# A minibinder against an actinomycete SCP2 domain-containing protein

A phenylalanine sits on one of the target's helices, with leucines, a methionine and tyrosines nearby and charged residues at the margins. This is the site on an SCP2 domain-containing protein from Actinomycetes that our 92-residue minibinder faces.

Target: MTSPIFFSPSWAEAVGKALEAGPDEATLAGKLPEYWDFCNLIRYTYRSSWALGVRDLPAELGGGERYLVVAWGDGHVTDCRIVDGSETADATYVLAADFRDWKALHEGYDALRTVMYRKLLLERGDLLEFFKAIYFFVESLALIAKVPTSFPANAEALAPT

Starting binder: GKEYVPEDAVVILKDETIIGVVFIFEHKNNSNMIVIYPSEIKIKSLKDGIIEFEIKKPLLGKLHGKLTKKDDYFELIVKSKGKEIEFKLPKN

Folding the sequences together gives this model.
Amino acid sequence: MTSPIFFSPSWAEAVGKALEAGPDEATLAGKLPEYWDFCNLIRYTYRSSWALGVRDLPAELGGGERYLVVAWGDGHVTDCRIVDGSETADATYVLAADFRDWKALHEGYDALRTVMYRKLLLERGDLLEFFKAIYFFVESLALIAKVPTSFPANAEALAPT
Amino acid sequence: GKEYVPEDAVVILKDETIIGVVFIFEHKNNSNMIVIYPSEIKIKSLKDGIIEFEIKKPLLGKLHGKLTKKDDYFELIVKSKGKEIEFKLPKN
């Protein structure tokens, strides 16, 4: 197994590195420099944290729900770890999506539409304040989506033979 | 001329008022959005499940909007310079 398992501690570490690195050259070329200037302004002044939840995890991934906590400071990722739902109280914003929507995102479904079509839904936090930074959030989600991720091969072991 | 033709729109509601609008379009094979912030929206009328509003955003000019609550969806009509686009938006 060469990629971290979805929503594992090693996956959170890979996510933190991807968020810290920011968009690659191909991604940067896809939009105007002014767009990225605005995203960076948000990034380097951002003081909020996210708890990004997955629901309906398959049993081979531990079942139930789990959260990725991401925090920012001075343009850097200061926290990026897996927690359960009892540990999201300090997050500024809590969002959640079903496993199927996370998997679709990883497989290429558009991060912009994942947020705007409410597949990843804001469940706690001030909607207006969250919305003010929406470009930065959407681009961050796009980075998470590109992290090489492993889904365990145990799916066949769980199916009847 | 150059005309803005979005593929889709999203309206963000809080406390029965519009706090944001997002227009979604494709440009050079990339998904893009134009986000309309609360300061760029002026509510003109709010009655009987109908919200009439104006959008003032640099480079888009003034847009007139009407959001109507239907049984199973919201109807959004946006007008600019005599042109009209209609969107059928899911609730929640």

That phenylalanine is Phe131, and the binder lays its first three strands across the surrounding surface. All structures and binding calls here are predictions from a modeled interface, not measurements. Each variant is built on and compared with the reference, the best design so far.

## The strands over the helical face

First up is L13M + E26W + M33I. Predicted call: sharply reduces binding. In the reference, binder Glu26 forms a salt bridge with target Arg113, Met33 lies against target Leu112, Tyr135 and Val138, and Leu13 grazes target Leu127. Tryptophan removes the charge, and isoleucine is shorter and more branched than methionine. Either could matter, but the variant cannot be placed reliably.

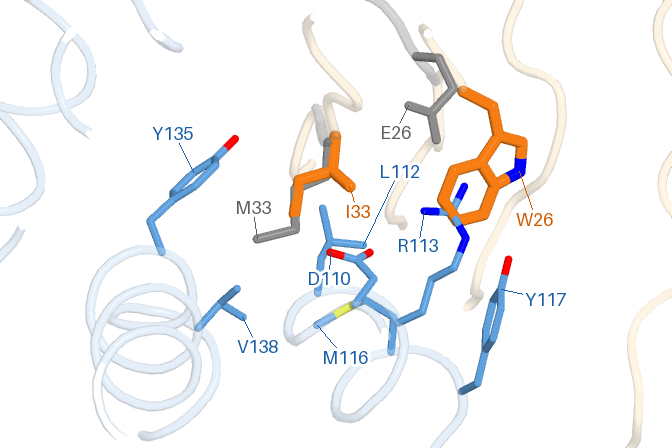
M33I and E26W overlaid on the reference pose near Leu112, Arg113 and Tyr135, with old side chains gray, new ones orange and target residues blue. Dashes in these pictures mark polar contacts in a single prediction; some don't hold up in repeat predictions, and the text doesn't count them.

In the I19V + V35N variant, the modeled interaction is weakened. On strand 2, the shorter Val19 keeps target Leu128 but no longer reaches Leu127. On strand 3, Asn35 trades valine's packing against target Phe131 for a hydrogen bond to its backbone. Binder Tyr37 also leaves Phe131, and Met33 loses its backbone hydrogen bond to target Tyr135. The new bond and small gains elsewhere apparently fail to repay these losses.

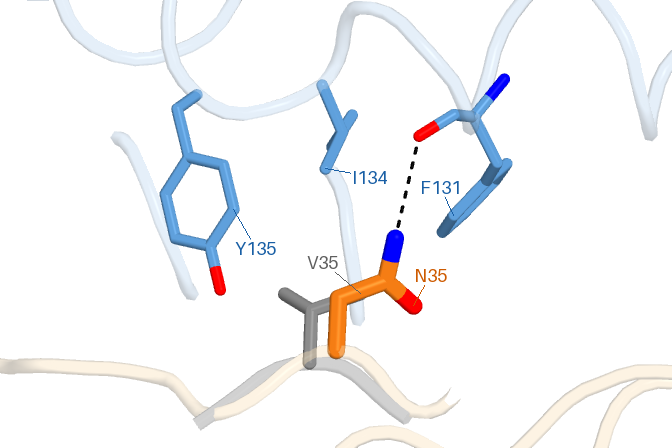
V35N beside target Phe131, Ile134 and Tyr135.

Our model estimates that I19L + E26Q greatly diminishes binding. Leucine reshapes the side chain resting on target Leu127 and Leu128, while glutamine cannot form a salt bridge with target Arg113. Both changes look conservative, yet no trustworthy pose emerges to separate their effects.

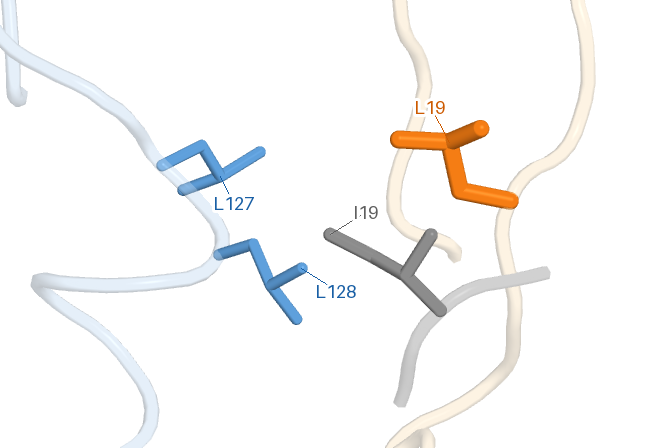
I19L overlaid on the reference pose beside target Leu127 and Leu128.

S31A + M33L + P38F — predicted call: much worse. Alanine lacks the hydroxyl with which binder Ser31 bonds to target Arg113. Leucine shortens Met33's reach, and phenylalanine replaces a rigid loop proline touching target Leu128. With the placement uncertain, these remain candidate causes.

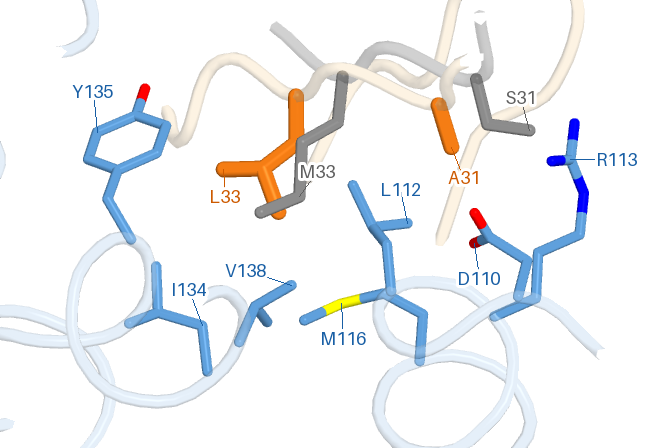
M33L and S31A with target residues including Leu112, Arg113 and Tyr135.

The V10F + V35L + I36Y variant is predicted to bind far more weakly than the reference. Binder Val10 normally meets target Met116 and Tyr117, Val35 meets target Phe131, Ile134 and Tyr135, and Ile36 just brushes Phe131. Every replacement is larger, so crowding is plausible, though there is no dependable complex in which to check.

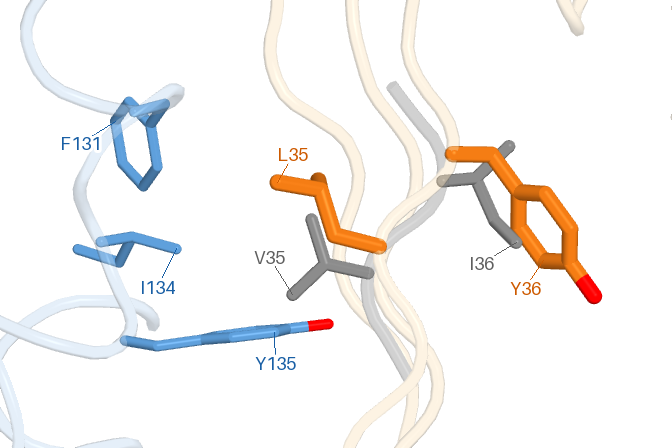
V35L and I36Y near target Phe131, Ile134 and Tyr135.

## Strand 3 and its surroundings

Next is N30D + I43L. Predicted call: reduces binding. Binder Asn30 lightly touches target Gly30, and the negatively charged aspartate does not sustain even that. Position 43, on strand 4, stays clear of the target with either side chain. The contacts do little to explain the drop.

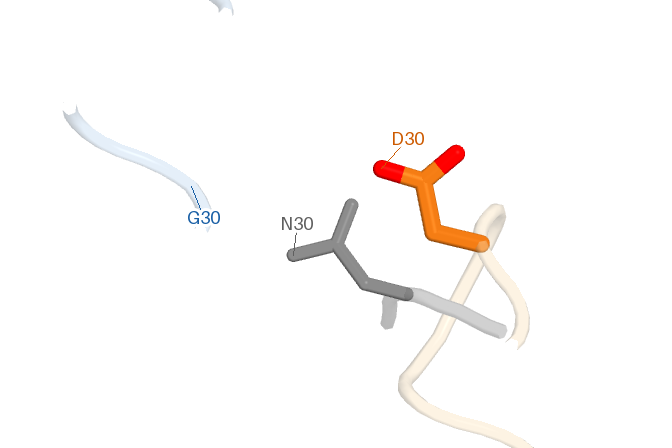
N30D beside target Gly30.

In the K14R + V35A variant, the modeled interaction is strengthened. On strand 1, Lys14 only grazes target Asp126, whereas Arg14 forms a salt bridge with it and leans against target Leu128. Ala35 gives up target Ile134 but keeps Phe131, Tyr135 and the backbone hydrogen bond to Tyr135. Binder Ser31 gains target Leu112, while Asn92 loses its backbone bond to target Arg118.

Arginine's broad charged tip suits a carboxylate, and alanine may let the strand settle more comfortably, but their shares cannot be separated. Both changes carry forward into the new reference.

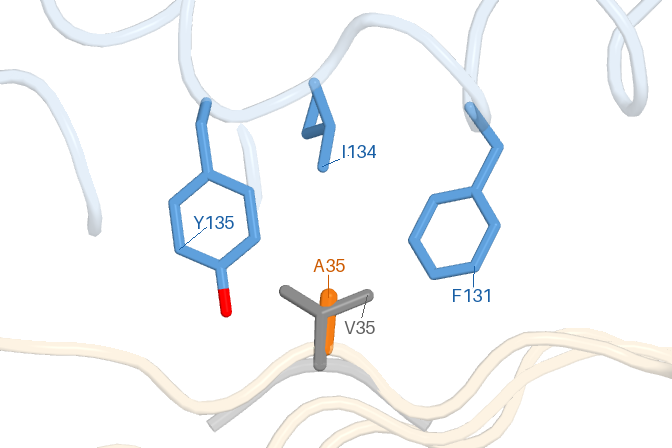
V35A against target Phe131, Ile134 and Tyr135.

Our model estimates that S31D + Y37F greatly diminishes binding. Binder Ser31 now hydrogen-bonds to target Asp110 and Arg113, and Tyr37, in the loop after strand 3, rests on target Phe131 and Lys132. Neither replacement holds a lasting contact. The binder shifts, breaking the Glu26 salt bridge and pulling Val10 off target Tyr117 and Met33 off target Ile134. Repulsion between the new aspartate and target Asp110 is one possible cause.

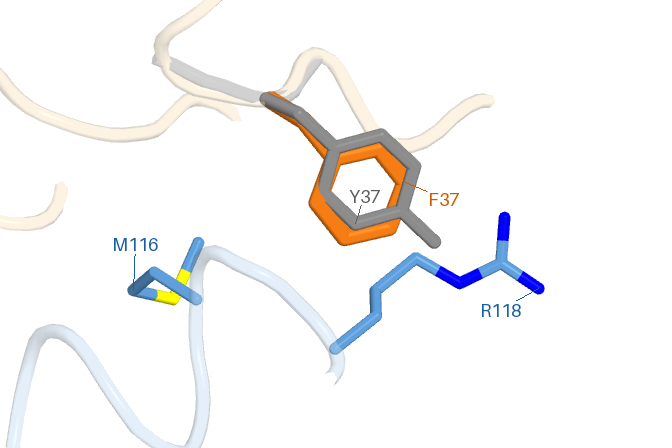
Y37F with the reference binder overlaid on the new pose, near target Met116 and Arg118.

S31P + Y37L — predicted call: much worse. Proline has no hydroxyl, constrains the strand's backbone and loses serine's contacts. Leu37 retains target Phe131 but not Lys132. Binder Met33 also loses target Ile134 and its backbone bond to Tyr135, suggesting that strand 3 loosens along its length.

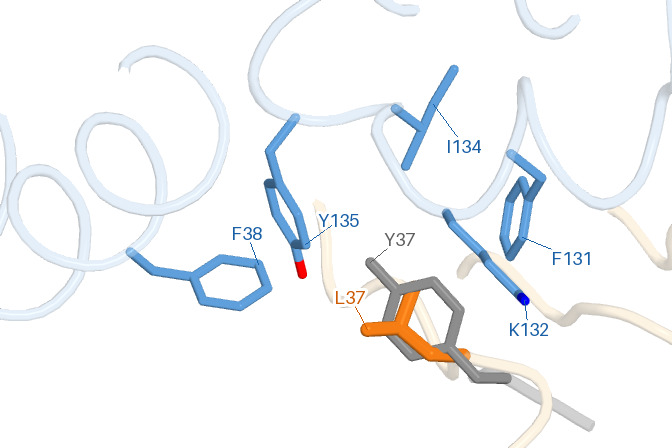
Y37L among target Phe38, Phe131, Lys132, Ile134 and Tyr135.

## Strand 2 and its neighbors

The R14K + V22I variant is predicted to bind far more weakly than the reference. Back as lysine, position 14 loses the salt bridge to target Asp126 and the contact with Leu128. Ile22 meets target Met116 and Phe131 just as valine does. Binder Asn92 regains its bond to target Arg118, but Val10 leaves target Tyr117 and Met33 loses its backbone bond. The result fits a useful role for arginine, though isoleucine's extra bulk may also disturb the sheet's fit.

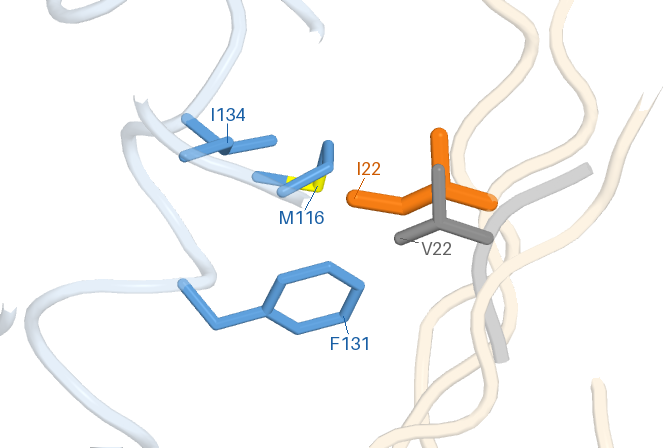
V22I beside target Met116, Phe131 and Ile134.

Now for E26R + Y37F. Predicted call: sharply reduces binding. Arginine puts a positive charge where binder Glu26 pairs with target Arg113, and phenylalanine removes a hydroxyl from the ring on target Phe131 and Lys132. Charge repulsion is a reasonable suspect, but the pose is too uncertain to confirm it.

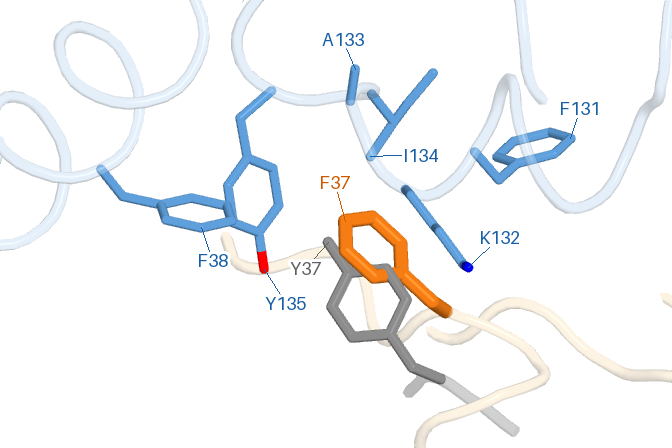
Y37F near target Phe38 and the stretch from Phe131 to Tyr135.

In the I19L + I24T + A35V variant, the modeled interaction is greatly weakened, and no reliable placement remains. Binder Ile24 normally covers target Leu112, Met116 and Tyr117, a greasy patch that the smaller, polar threonine should suit poorly. Leu19 again alters the shape facing target Leu127 and Leu128, and Val35 restores bulk beside target Phe131. Any of them may contribute.

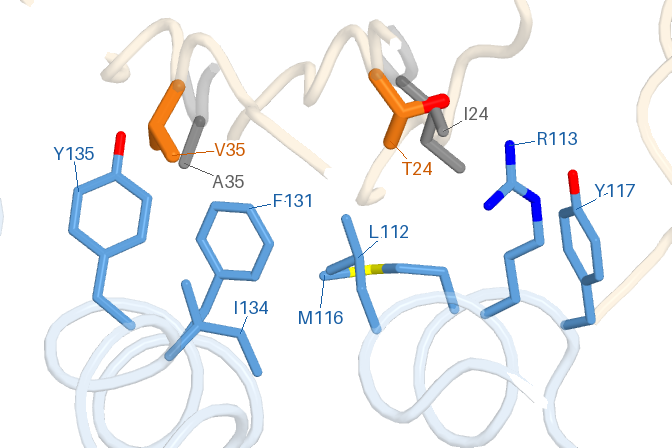
A35V and I24T with target residues including Leu112, Met116, Tyr117, Phe131 and Tyr135.

## The rim and the loop after strand 3

Our model estimates that I19V + N30S + P38F greatly diminishes binding. Binder Ile19 is shortened, Asn30 shrinks beside target Gly30, and Pro38, now only skimming target Leu128, becomes a large ring. The variant finds no convincing pose. Position 19 may need isoleucine's shape, or the loop may need proline's rigidity.

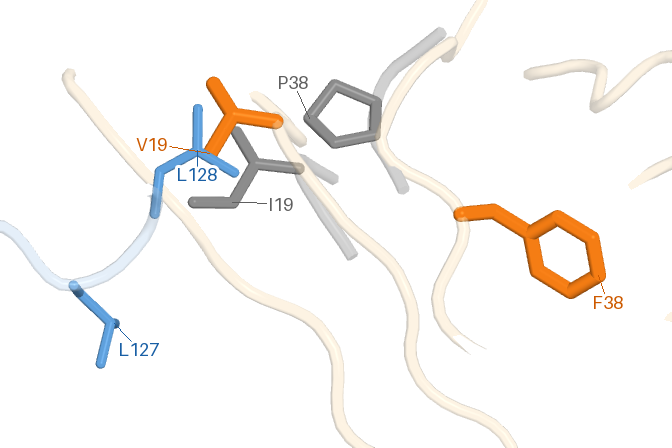
I19V and P38F near target Leu127 and Leu128.

D8W + N32E — predicted call: much worse. Binder Asp8 hydrogen-bonds to target Tyr117, and tryptophan cannot replace it as an acceptor. Asn32 lies lightly against target Lys31 and Leu112. Glutamate there might be expected to pair with the lysine, but the model gives no dependable arrangement showing it.

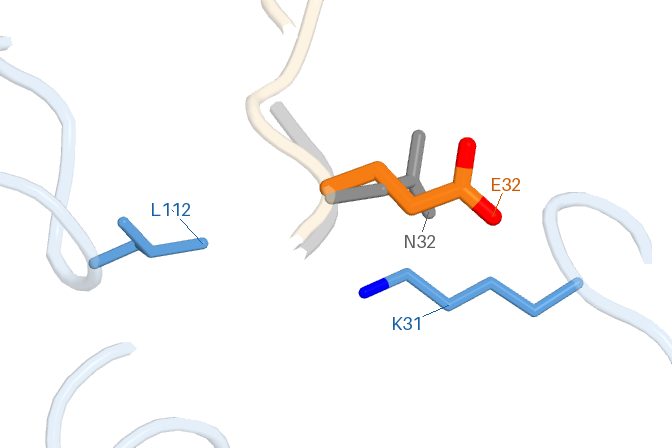
N32E overlaid on the reference pose beside target Lys31 and Leu112.

The A35S + Y37F variant is predicted to bind more weakly than the reference. Ser35 keeps alanine's contacts, Phe37 adds target Tyr135 to Phe131 and Lys132, and binder Ser31 slips off target Leu112. The contacts alone hardly explain the decline. Serine's hydroxyl may be costly to bury between aromatic rings.

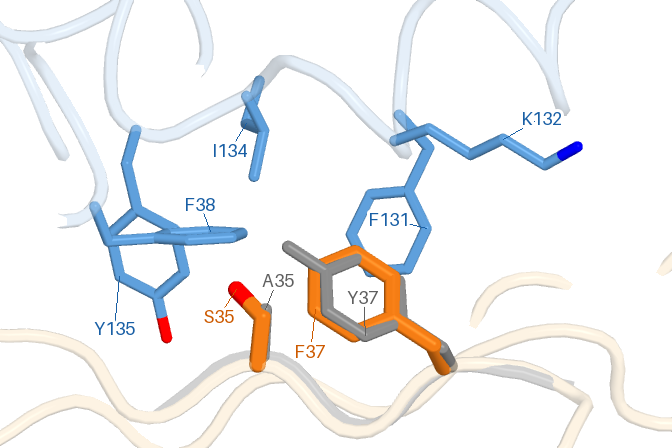
Y37F and A35S among target Phe38, Phe131, Lys132, Ile134 and Tyr135.

We turn to H27Y + Y37F + K57H. Predicted call: enhances binding. Binder His27 and Lys57 have no lasting hold on the target. Their replacements do: Tyr27, on strand 2, lies across target Gly30, Lys31 and Leu32, and His57, on strand 5, meets target Phe38. Phe37 keeps target Phe131 and Lys132 and adds Ile134 and Tyr135. Binder Tyr4 and Phe25 also reach target Leu32, and Asn30 settles against target Gly30.

This wider footprint appears to outweigh the loss of the Glu26 salt bridge, Val10's contact with target Met116 and Arg14's with target Leu128. Y37F also appears in variants that fare worse, so credit belongs to the combination, which becomes the reference.

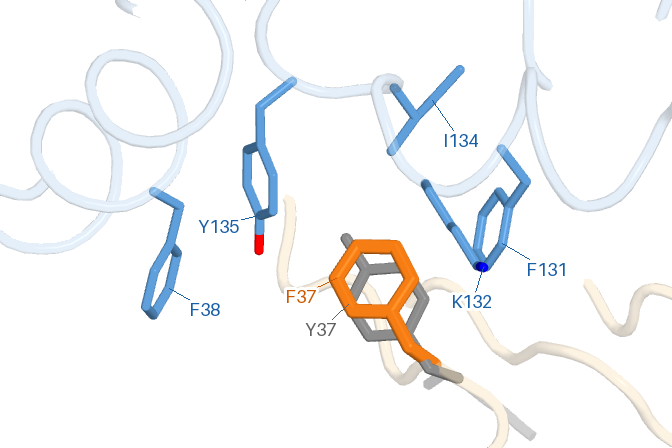
Y37F against target Phe38, Phe131, Lys132, Ile134 and Tyr135.

## The resulting complex

The best design overall carries K14R + H27Y + V35A + Y37F + K57H. It is predicted to bind better than the start, with a confidently modeled interface.

Final binder: GKEYVPEDAVVILRDETIIGVVFIFEYKNNSNMIAIFPSEIKIKSLKDGIIEFEIKHPLLGKLHGKLTKKDDYFELIVKSKGKEIEFKLPKN

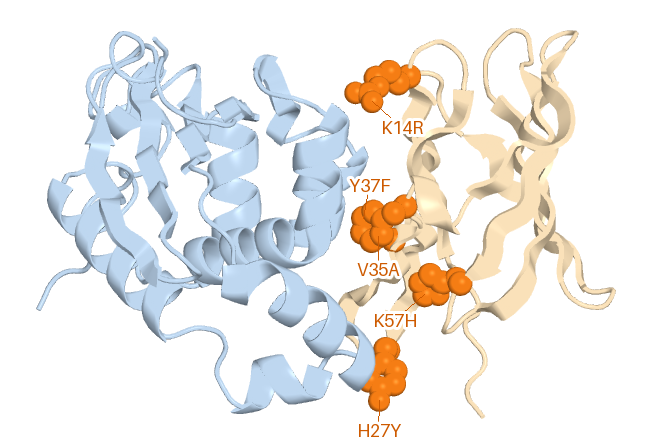
The final complex, with the target pale blue, the binder pale orange and side chains that differ from the start as orange spheres.

## What the target wants

The predictions favor a closely fitted hydrophobic center. Binder Ile12, Ile19, Val22 and Ile24 cover target Leu112, Met116, Tyr117, Leu127 and Phe131. Along the helix bearing target Tyr135, they favor a long, flexible Met33, a small, nonpolar Ala35 with its backbone hydrogen bond, and an aromatic ring at 37.

Around that center, they favor polar partners: binder Arg14 for target Asp126, Asp8 for target Tyr117, Glu7 for target Arg113, and a small hydroxyl at 31 for target Asp110 and Arg113. Glu26 stays in every reference, although its salt bridge is absent from the final model. Rings at binder positions 27 and 57 extend the interface to target Leu32 and Phe38.

The predictions argue against larger or polar residues at binder position 35, extra bulk at 10, 22 or 38, a polar residue at 24, and replacing Ile19, Glu26, Ser31 or Met33. Every variant combines changes, so these preferences are inferences from combinations.